Redesigning a Minibinder for a Coprococcus C1q Domain

The target is a C1q domain-containing protein from Coprococcus.

Target sequence: MNNGAYNIAPSNSEFQGTDFSKKIFDNIGLVHNYDATNYKHTFTVPQDGIYLIHAYMNFQQGVAKQLSLYAKLERNNVEQSRQSKLIGPYNGADFMFLNEINAGDKIRFTVLQNSGSVIQVSGGCRLNIIRMGK

Starting binder: SEEEEERALRELRFLLRRIRKKGFSALEKAERIVEFFQRNRAPIHVKQRMARLLQDAGFELYAVEDDD

Co-folded model of the target and the binder:
Amino acid sequence: MNNGAYNIAPSNSEFQGTDFSKKIFDNIGLVHNYDATNYKHTFTVPQDGIYLIHAYMNFQQGVAKQLSLYAKLERNNVEQSRQSKLIGPYNGADFMFLNEINAGDKIRFTVLQNSGSVIQVSGGCRLNIIRMGK
Amino acid sequence: SEEEEERALRELRFLLRRIRKKGFSALEKAERIVEFFQRNRAPIHVKQRMARLLQDAGFELYAVEDDD
Repeated sequence: MNNGAYNIAPSNSEFQGTDFSKKIFDNIGLVHNYDATNYKHTFTVPQDGIYLIHAYMNFQQGVAKQLSLYAKLERNNVEQSRQSKLIGPYNGADFMFLNEINAGDKIRFTVLQNSGSVIQVSGGCRLNIIRMGK
Repeated sequence: SEEEEERALRELRFLLRRIRKKGFSALEKAERIVEFFQRNRAPIHVKQRMARLLQDAGFELYAVEDDD
């Protein structure tokens, strides 16, 4: 069993380890970086545009009473905005966020949950980022 | 069900044709599509097919999944 940052989410601490690593398709040119020291995944955007961020996260059923997924937009290492969806007590949900994004901006995802224990991220997580235009 | 899935995909195709015909800006198109995804109760595998329809309509896509 691999218990790396991706598979576990600590309680009451914002967790950085959402790992969307298996590429299915890319004609935008996003650059995925992983900082293994800080367990931080980022997706750097190469072009200005209007973007839709569609994410689905799935978690260990029946454990968290509140679980929030955050999508964060960073520019020059400063968070510009965050968008969130409260998922719990469900084990998973999808959400879609609309963003105006500049070339060089970074997108990342975090999770906050309140079970009192570490919980597992279940398989089947998906990320689609769609560029609608300038 | 298969019928419900195909209905949801047809509805998205109609939306995409309508917004293309109206000459909406990228932001206006995005707002309509966000509303559609947010109100649609389809299961995630259908919503993945919806994202593929956006690619087929000419929008650029980055798609990944976890390593499970």

All structures here are predicted, and their effects on binding are computed rather than measured.

1. The first step changes the binder's glutamine 55 to arginine, glutamate 60 to aspartate and tyrosine 62 to serine. The variant's predicted binding falls far below that of the starting design, which remains the current lead. Arg55 gains a hydrogen bond to the target's Asn128, but Asp60 loses the salt bridge and backbone bond to target Arg131. Ser62 gives up the tyrosine's packing against target Asp26, Leu30, Phe43 and Ile129. These losses along and beside the binder's strand probably outweigh the gain.

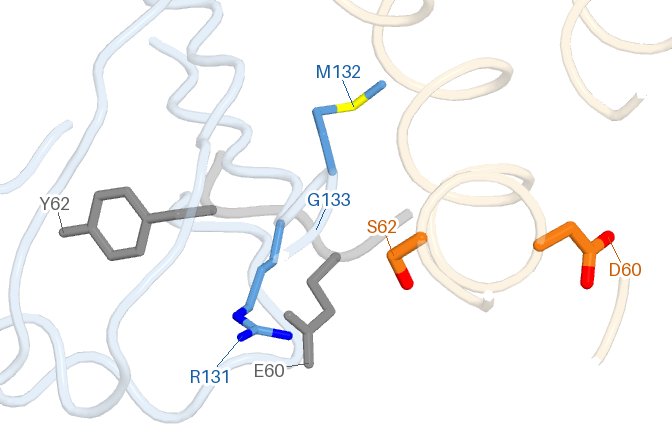
Tyrosine 62 to serine and glutamate 60 to aspartate near target Arg131 and Met132, with the old binder overlaid on the new pose (old side chains gray, new orange, target residues blue). In every panel, a dashed line is a polar contact in that particular model; a bond that most other predictions lack is treated as absent in the text.

2. Changing leucine 54 to methionine and glutamine 55 to methionine, both in the third helix, leaves predicted affinity about the same. The flexible, nonpolar methionines keep the original packing, Met54 on the target's Ile130 and Met55 on its Phe25. The current lead stays.

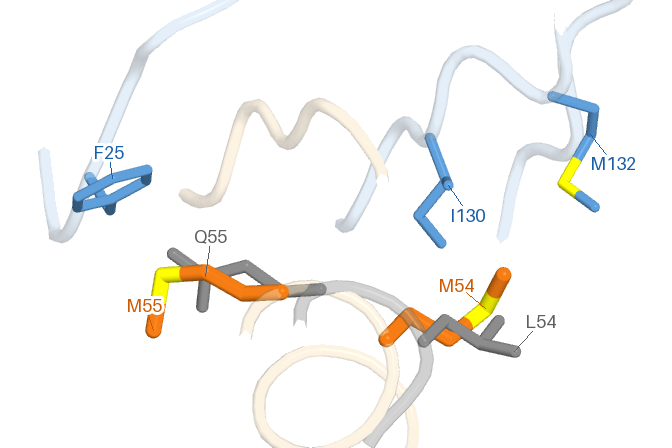
Leucine 54 to methionine and glutamine 55 to methionine, with target Phe25 and Ile130.

3. With lysine 29 to tyrosine, alanine 30 to leucine and glutamate 60 to alanine, the modelled interface is plausibly far less stable. No reliable placement emerges, and the variant is dropped. Ala30, in the second helix, sits against the target's Leu52 and Leu98, where leucine may not fit. Alanine at 60 also cannot form the salt bridge to target Arg131.

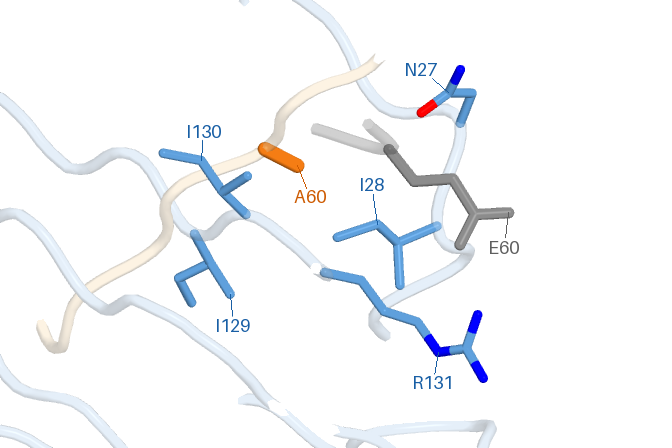
Glutamate 60 to alanine, overlaid on the earlier pose, with target Asn27, Ile28 and Arg131.

4. The variant with tyrosine 62 to phenylalanine and glutamate 65 to proline is predicted to bind far worse than the current lead and is set aside. Phe62 keeps the tyrosine's contacts and adds the target's Ile24 and Leu127. Pro65, however, loses the backbone bonds to target Ser21 and Lys22 and the salt bridges to Lys22 and Arg126. Proline has no amide hydrogen and suits strands poorly, making it the likelier cause.

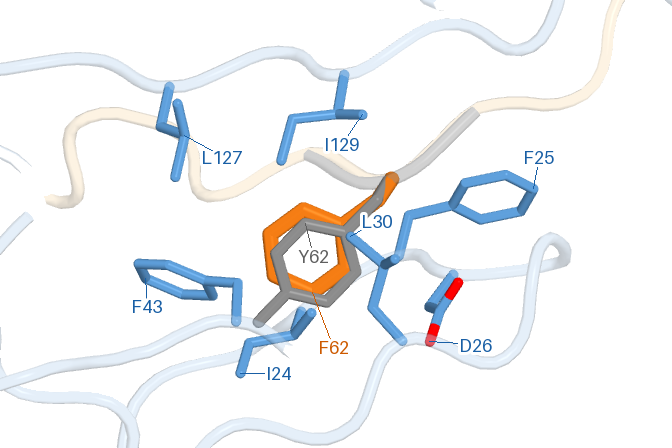
Tyrosine 62 to phenylalanine among target Ile24, Leu30, Phe43 and Leu127.

5. Together, leucine 27 to phenylalanine, alanine 30 to valine and leucine 61 to alanine severely compromise predicted affinity. The complex cannot be modelled with confidence, so the current lead stands. The helical replacements add bulk facing the target's Leu98, while Ala61 removes most of a side chain that covered target Phe25 and Asn128. Either crowding or lost packing could be responsible.

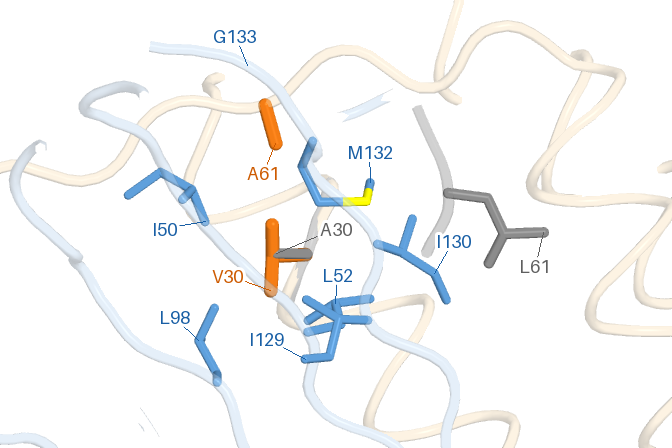
Leucine 61 to alanine and alanine 30 to valine, overlaid on the earlier pose, with target Leu52, Leu98 and Ile130.

6. After phenylalanine 37 to leucine and aspartate 68 to tyrosine, the computed interface looks much less stable, and neither replacement is kept. The binder shifts. Leu37 meets the target's Phe25 instead of Met96, and the second helix loses packing on target Ile50 and Leu98. The terminal Tyr68 trades a hydrogen bond to target Gly124 for packing on Val121 through Gly123, which apparently does not compensate.

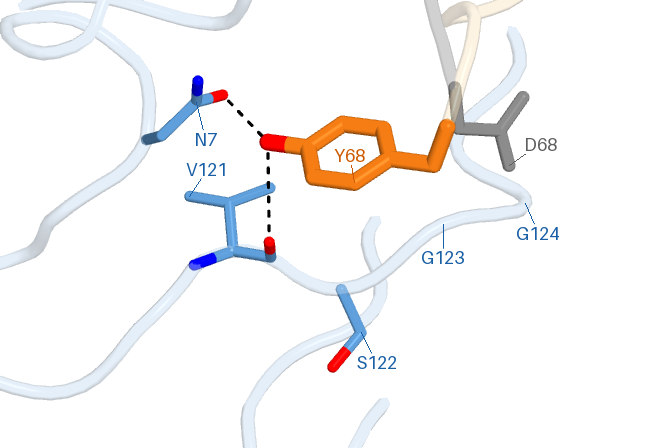
Aspartate 68 to tyrosine beside target Val121, Ser122, Gly123 and Gly124.

7. A variant carrying glutamine 55 to tyrosine, phenylalanine 59 to isoleucine and glutamate 65 to tyrosine greatly underperforms the current lead in predicted binding and is discarded. Its position on the target is uncertain. The original residues touch the target's Phe25, Met132 and the Lys22 and Arg126 pair, respectively. Large rings may fit badly at 55 and 65, but no single cause can be isolated.

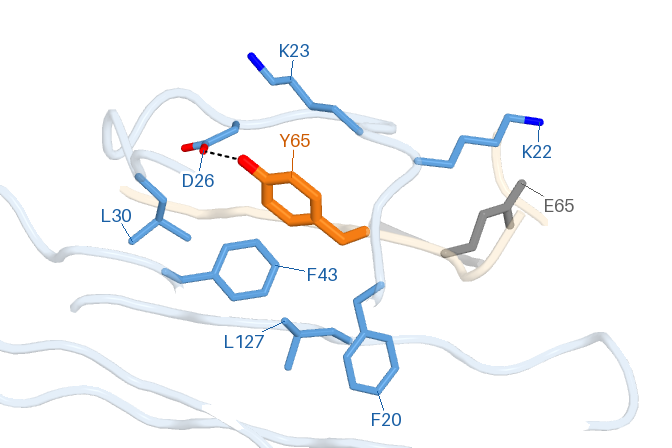
Glutamate 65 to tyrosine, with target Phe20, Lys22 and Lys23.

8. Changing glutamate 60 to aspartate and aspartate 66 to serine boosts predicted affinity, and this variant becomes the current lead. Asp60 forgoes the salt bridge to the target's Arg131 but, unlike in step 1, keeps the backbone bond to it and the packing on Asn27 and Ile28. Ser66 preserves the aspartate's hydrogen bonds to the backbone of target Gly124 and Cys125. The contacts do not explain the gain, though removing a negative charge near target Asp19 may help.

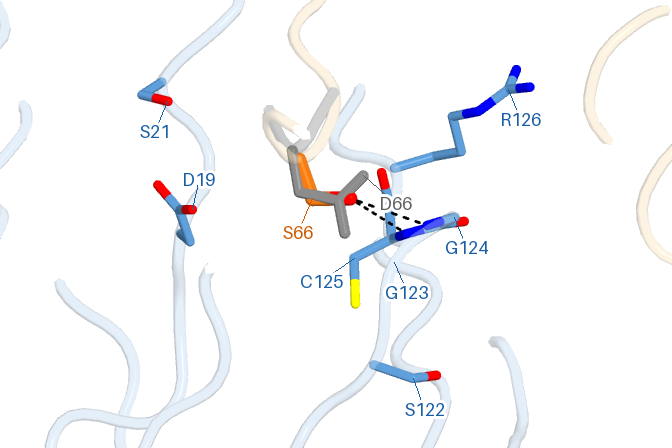
Aspartate 66 to serine, with target Asp19, Gly124 and Cys125.

9. The modelled interface after alanine 30 to tryptophan and serine 66 to methionine is plausibly far weaker. No dependable complex is found, and the current lead is retained. Tryptophan probably overfills the space against the target's Leu52, Leu98 and Met132, while methionine lacks serine's hydroxyl for bonding to the target's backbone.

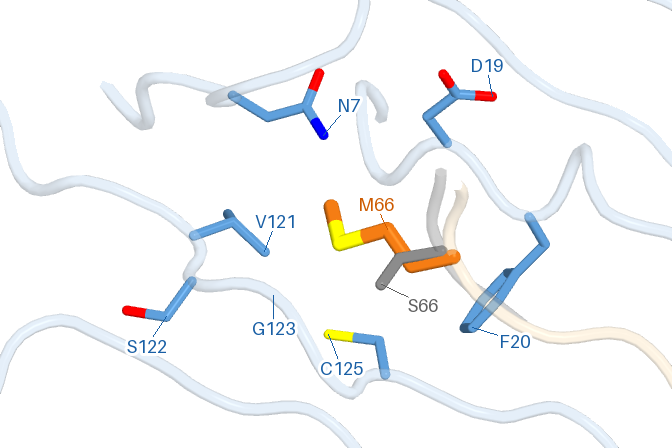
Serine 66 to methionine near target Asp19, Gly123 and Cys125.

10. With leucine 27 to glutamate, alanine 30 to threonine and alanine 63 to serine, predicted binding trails the current lead by a wide margin. The binder has no convincing placement, and the variant is dropped. Glu27 would bring a charge against the target's nonpolar Ile50 and Leu98, and Thr30 again enlarges the alanine. Ala63 bonds to target Ile24 and Phe25 through its backbone, so serine's effect is unclear.

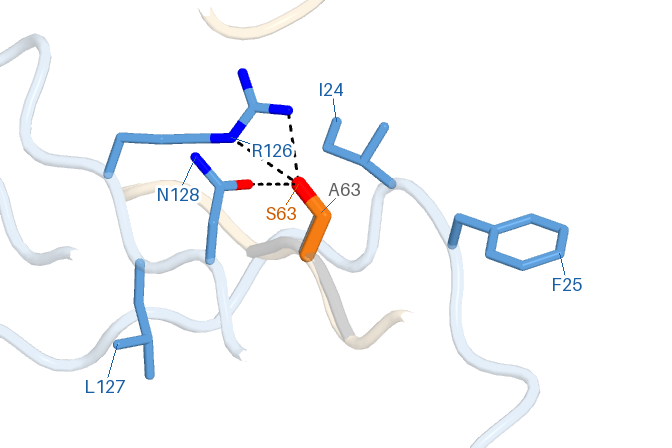
Alanine 63 to serine, with target Ile24, Phe25 and Leu127.

11. The combination of alanine 30 to glycine, leucine 61 to histidine and glutamate 65 to serine raises predicted affinity, and all are carried forward. His61 keeps leucine's contacts, adds packing on the target's Ile130 and gains a hydrogen bond to its Asn128, as suits a ring with polar nitrogens. Ser65 loses the salt bridges but retains the backbone bonds to target Ser21 and Lys22. Gly30 only grazes the target. Histidine offers the most visible explanation, although it is not tested alone.

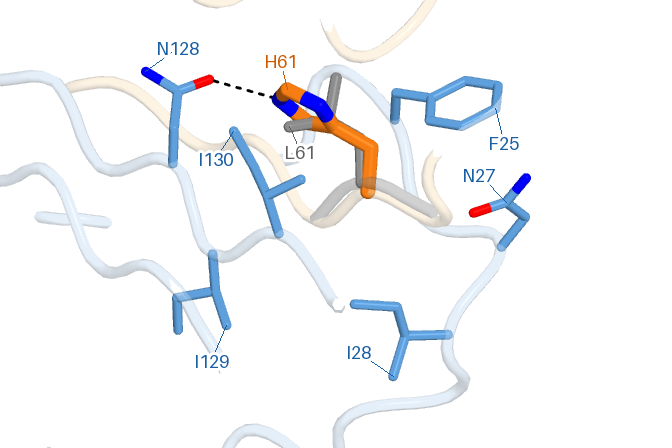
Leucine 61 to histidine among target Phe25, Asn128 and Ile130.

12. Following isoleucine 33 to valine and tyrosine 62 to arginine, the predicted interface is plausibly less stable, so the current lead stays. Val33 touches the target's Leu52 instead of Met132. Arg62 forms a salt bridge with target Asp26 but loses side-chain packing on Ile129, while the binder's Asp60 and Ser66 also lose contacts. The new charge pair seems not to offset these changes.

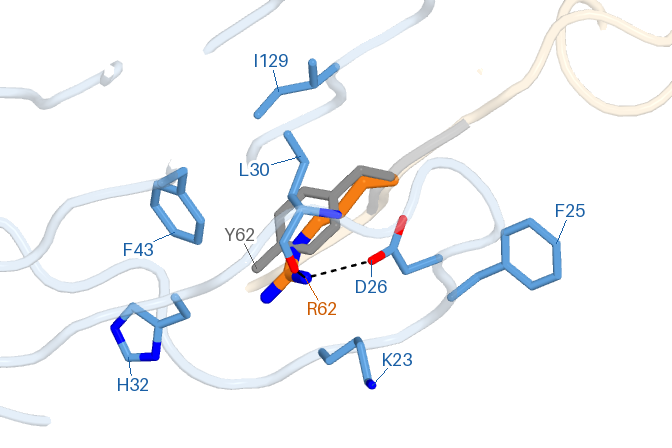
Tyrosine 62 to arginine, with target Asp26, Leu30, Phe43 and Ile129.

13. The variant with glutamine 48 to arginine and phenylalanine 59 to leucine falls well short of the current lead in predicted binding and is set aside. Residue 48 leaves the target's Arg126 for its Tyr56, perhaps because like charges repel. The smaller Leu59 still reaches target Ile130 but not Met132. The third helix also loses packing on target Phe25 and Asn128.

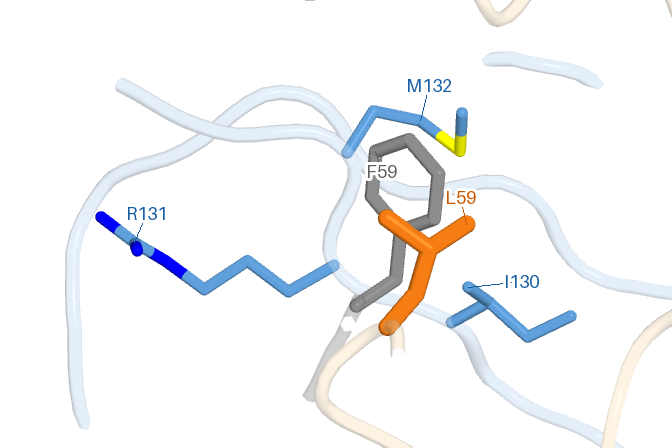
Phenylalanine 59 to leucine beside target Ile130 and Met132.

14. Changing leucine 27 to tyrosine and aspartate 68 to alanine spares predicted affinity without improving it, and the current lead is unchanged. Tyr27 packs on the target's Ile50 and Leu98, which leucine now scarcely reaches. A ring is therefore tolerated here, so size at 27 may not explain step 5. Neither residue at 68 makes lasting contact.

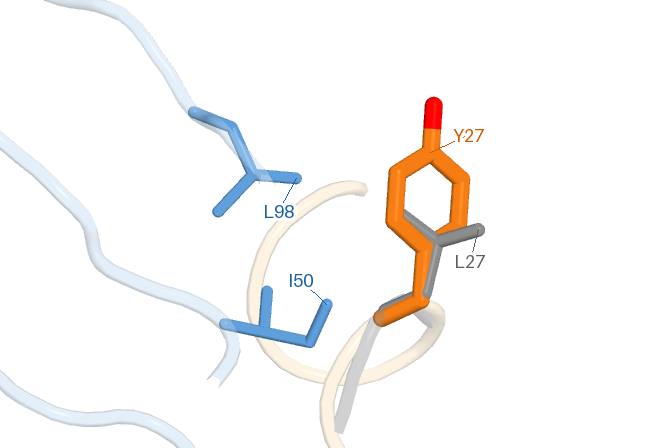
Leucine 27 to tyrosine against target Ile50 and Leu98.

15. After glutamine 48 to leucine, tyrosine 62 to valine and valine 64 to isoleucine, the modelled interface is plausibly as stable as before, and the current lead is kept. Leu48 still packs on the target's Arg126. Val62 keeps its backbone bond to target Ile129 but no longer reaches Phe43, which the larger Ile64 now touches. These strand-favoring neighbors may compensate for each other.

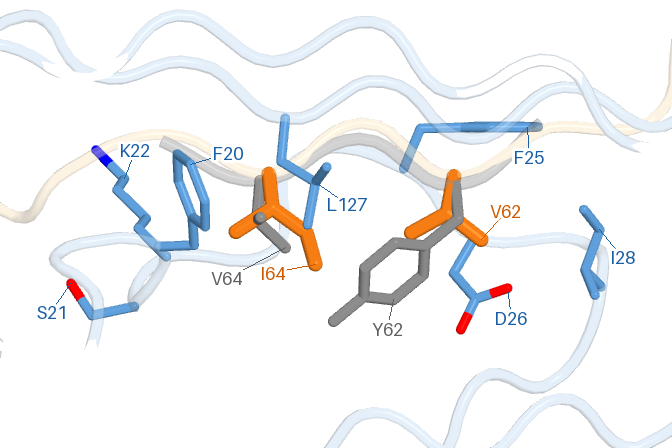
Valine 64 to isoleucine and tyrosine 62 to valine, with target Phe20, Asp26, Ile28 and Leu127.

16. With tyrosine 62 to leucine and serine 66 to tryptophan, predicted binding is far poorer than that of the current lead, which stands. The model gives no trustworthy arrangement. Leucine removes the ring that met the target's Phe43, but valine did so harmlessly in step 15. Tryptophan is more suspect, since it replaces a small hydrogen-bonding residue nestled against target Asp19, Gly123 and Cys125.

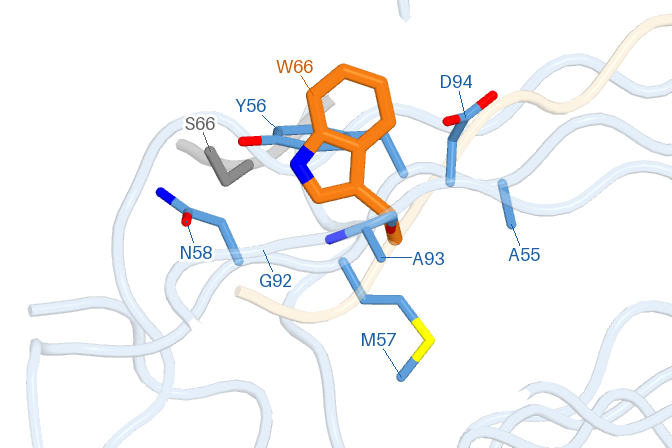
Serine 66 to tryptophan, overlaid on the earlier pose, with target Tyr56, Asn58 and Asp94.

The best design comes from step 11. It carries alanine 30 to glycine, glutamate 60 to aspartate, leucine 61 to histidine, glutamate 65 to serine and aspartate 66 to serine. Its interface is modelled confidently, and its predicted binding is far better than the starting design's.

Final binder: SEEEEERALRELRFLLRRIRKKGFSALEKGERIVEFFQRNRAPIHVKQRMARLLQDAGFDHYAVSSDD

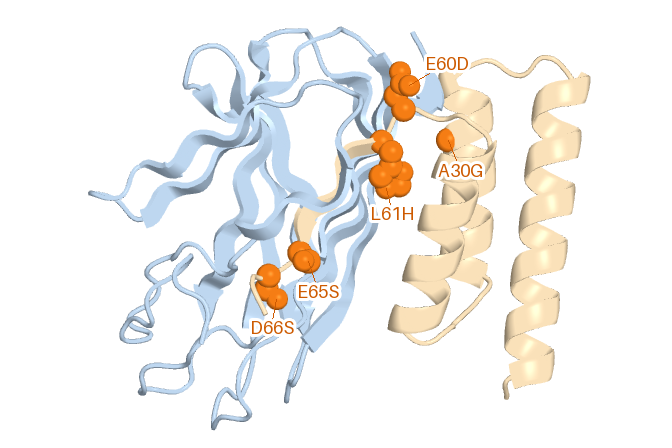
The final complex, with the target pale blue, the binder pale orange and side chains that differ from the start as orange spheres.

The predictions favor a binder whose residues 60 to 66 form backbone bonds with the target on both sides, along Ser21 to Asn27 and Cys125 to Arg131. Within this stretch they favor histidine at 61, tyrosine at 62 (or valine alongside isoleucine at 64), a branched nonpolar residue at 64 and serine at 65 and 66. The salt bridges at 60 and 65 appear dispensable.

The favored helices lay nonpolar side chains on the target's Ile50, Met96, Ile130 and Met132, chiefly from binder positions 26, 33, 34, 37 and 54, helped by Phe59 in the loop. Binder Lys47 pairs with target Asp94, and position 30 does best with glycine or alanine. The predictions disfavor anything larger at 30, proline at 65, bulk at 66, a negative charge at 27, arginine at 48 and loss of the ring at 59. Each of these cautions is an inference, because every step combines replacements.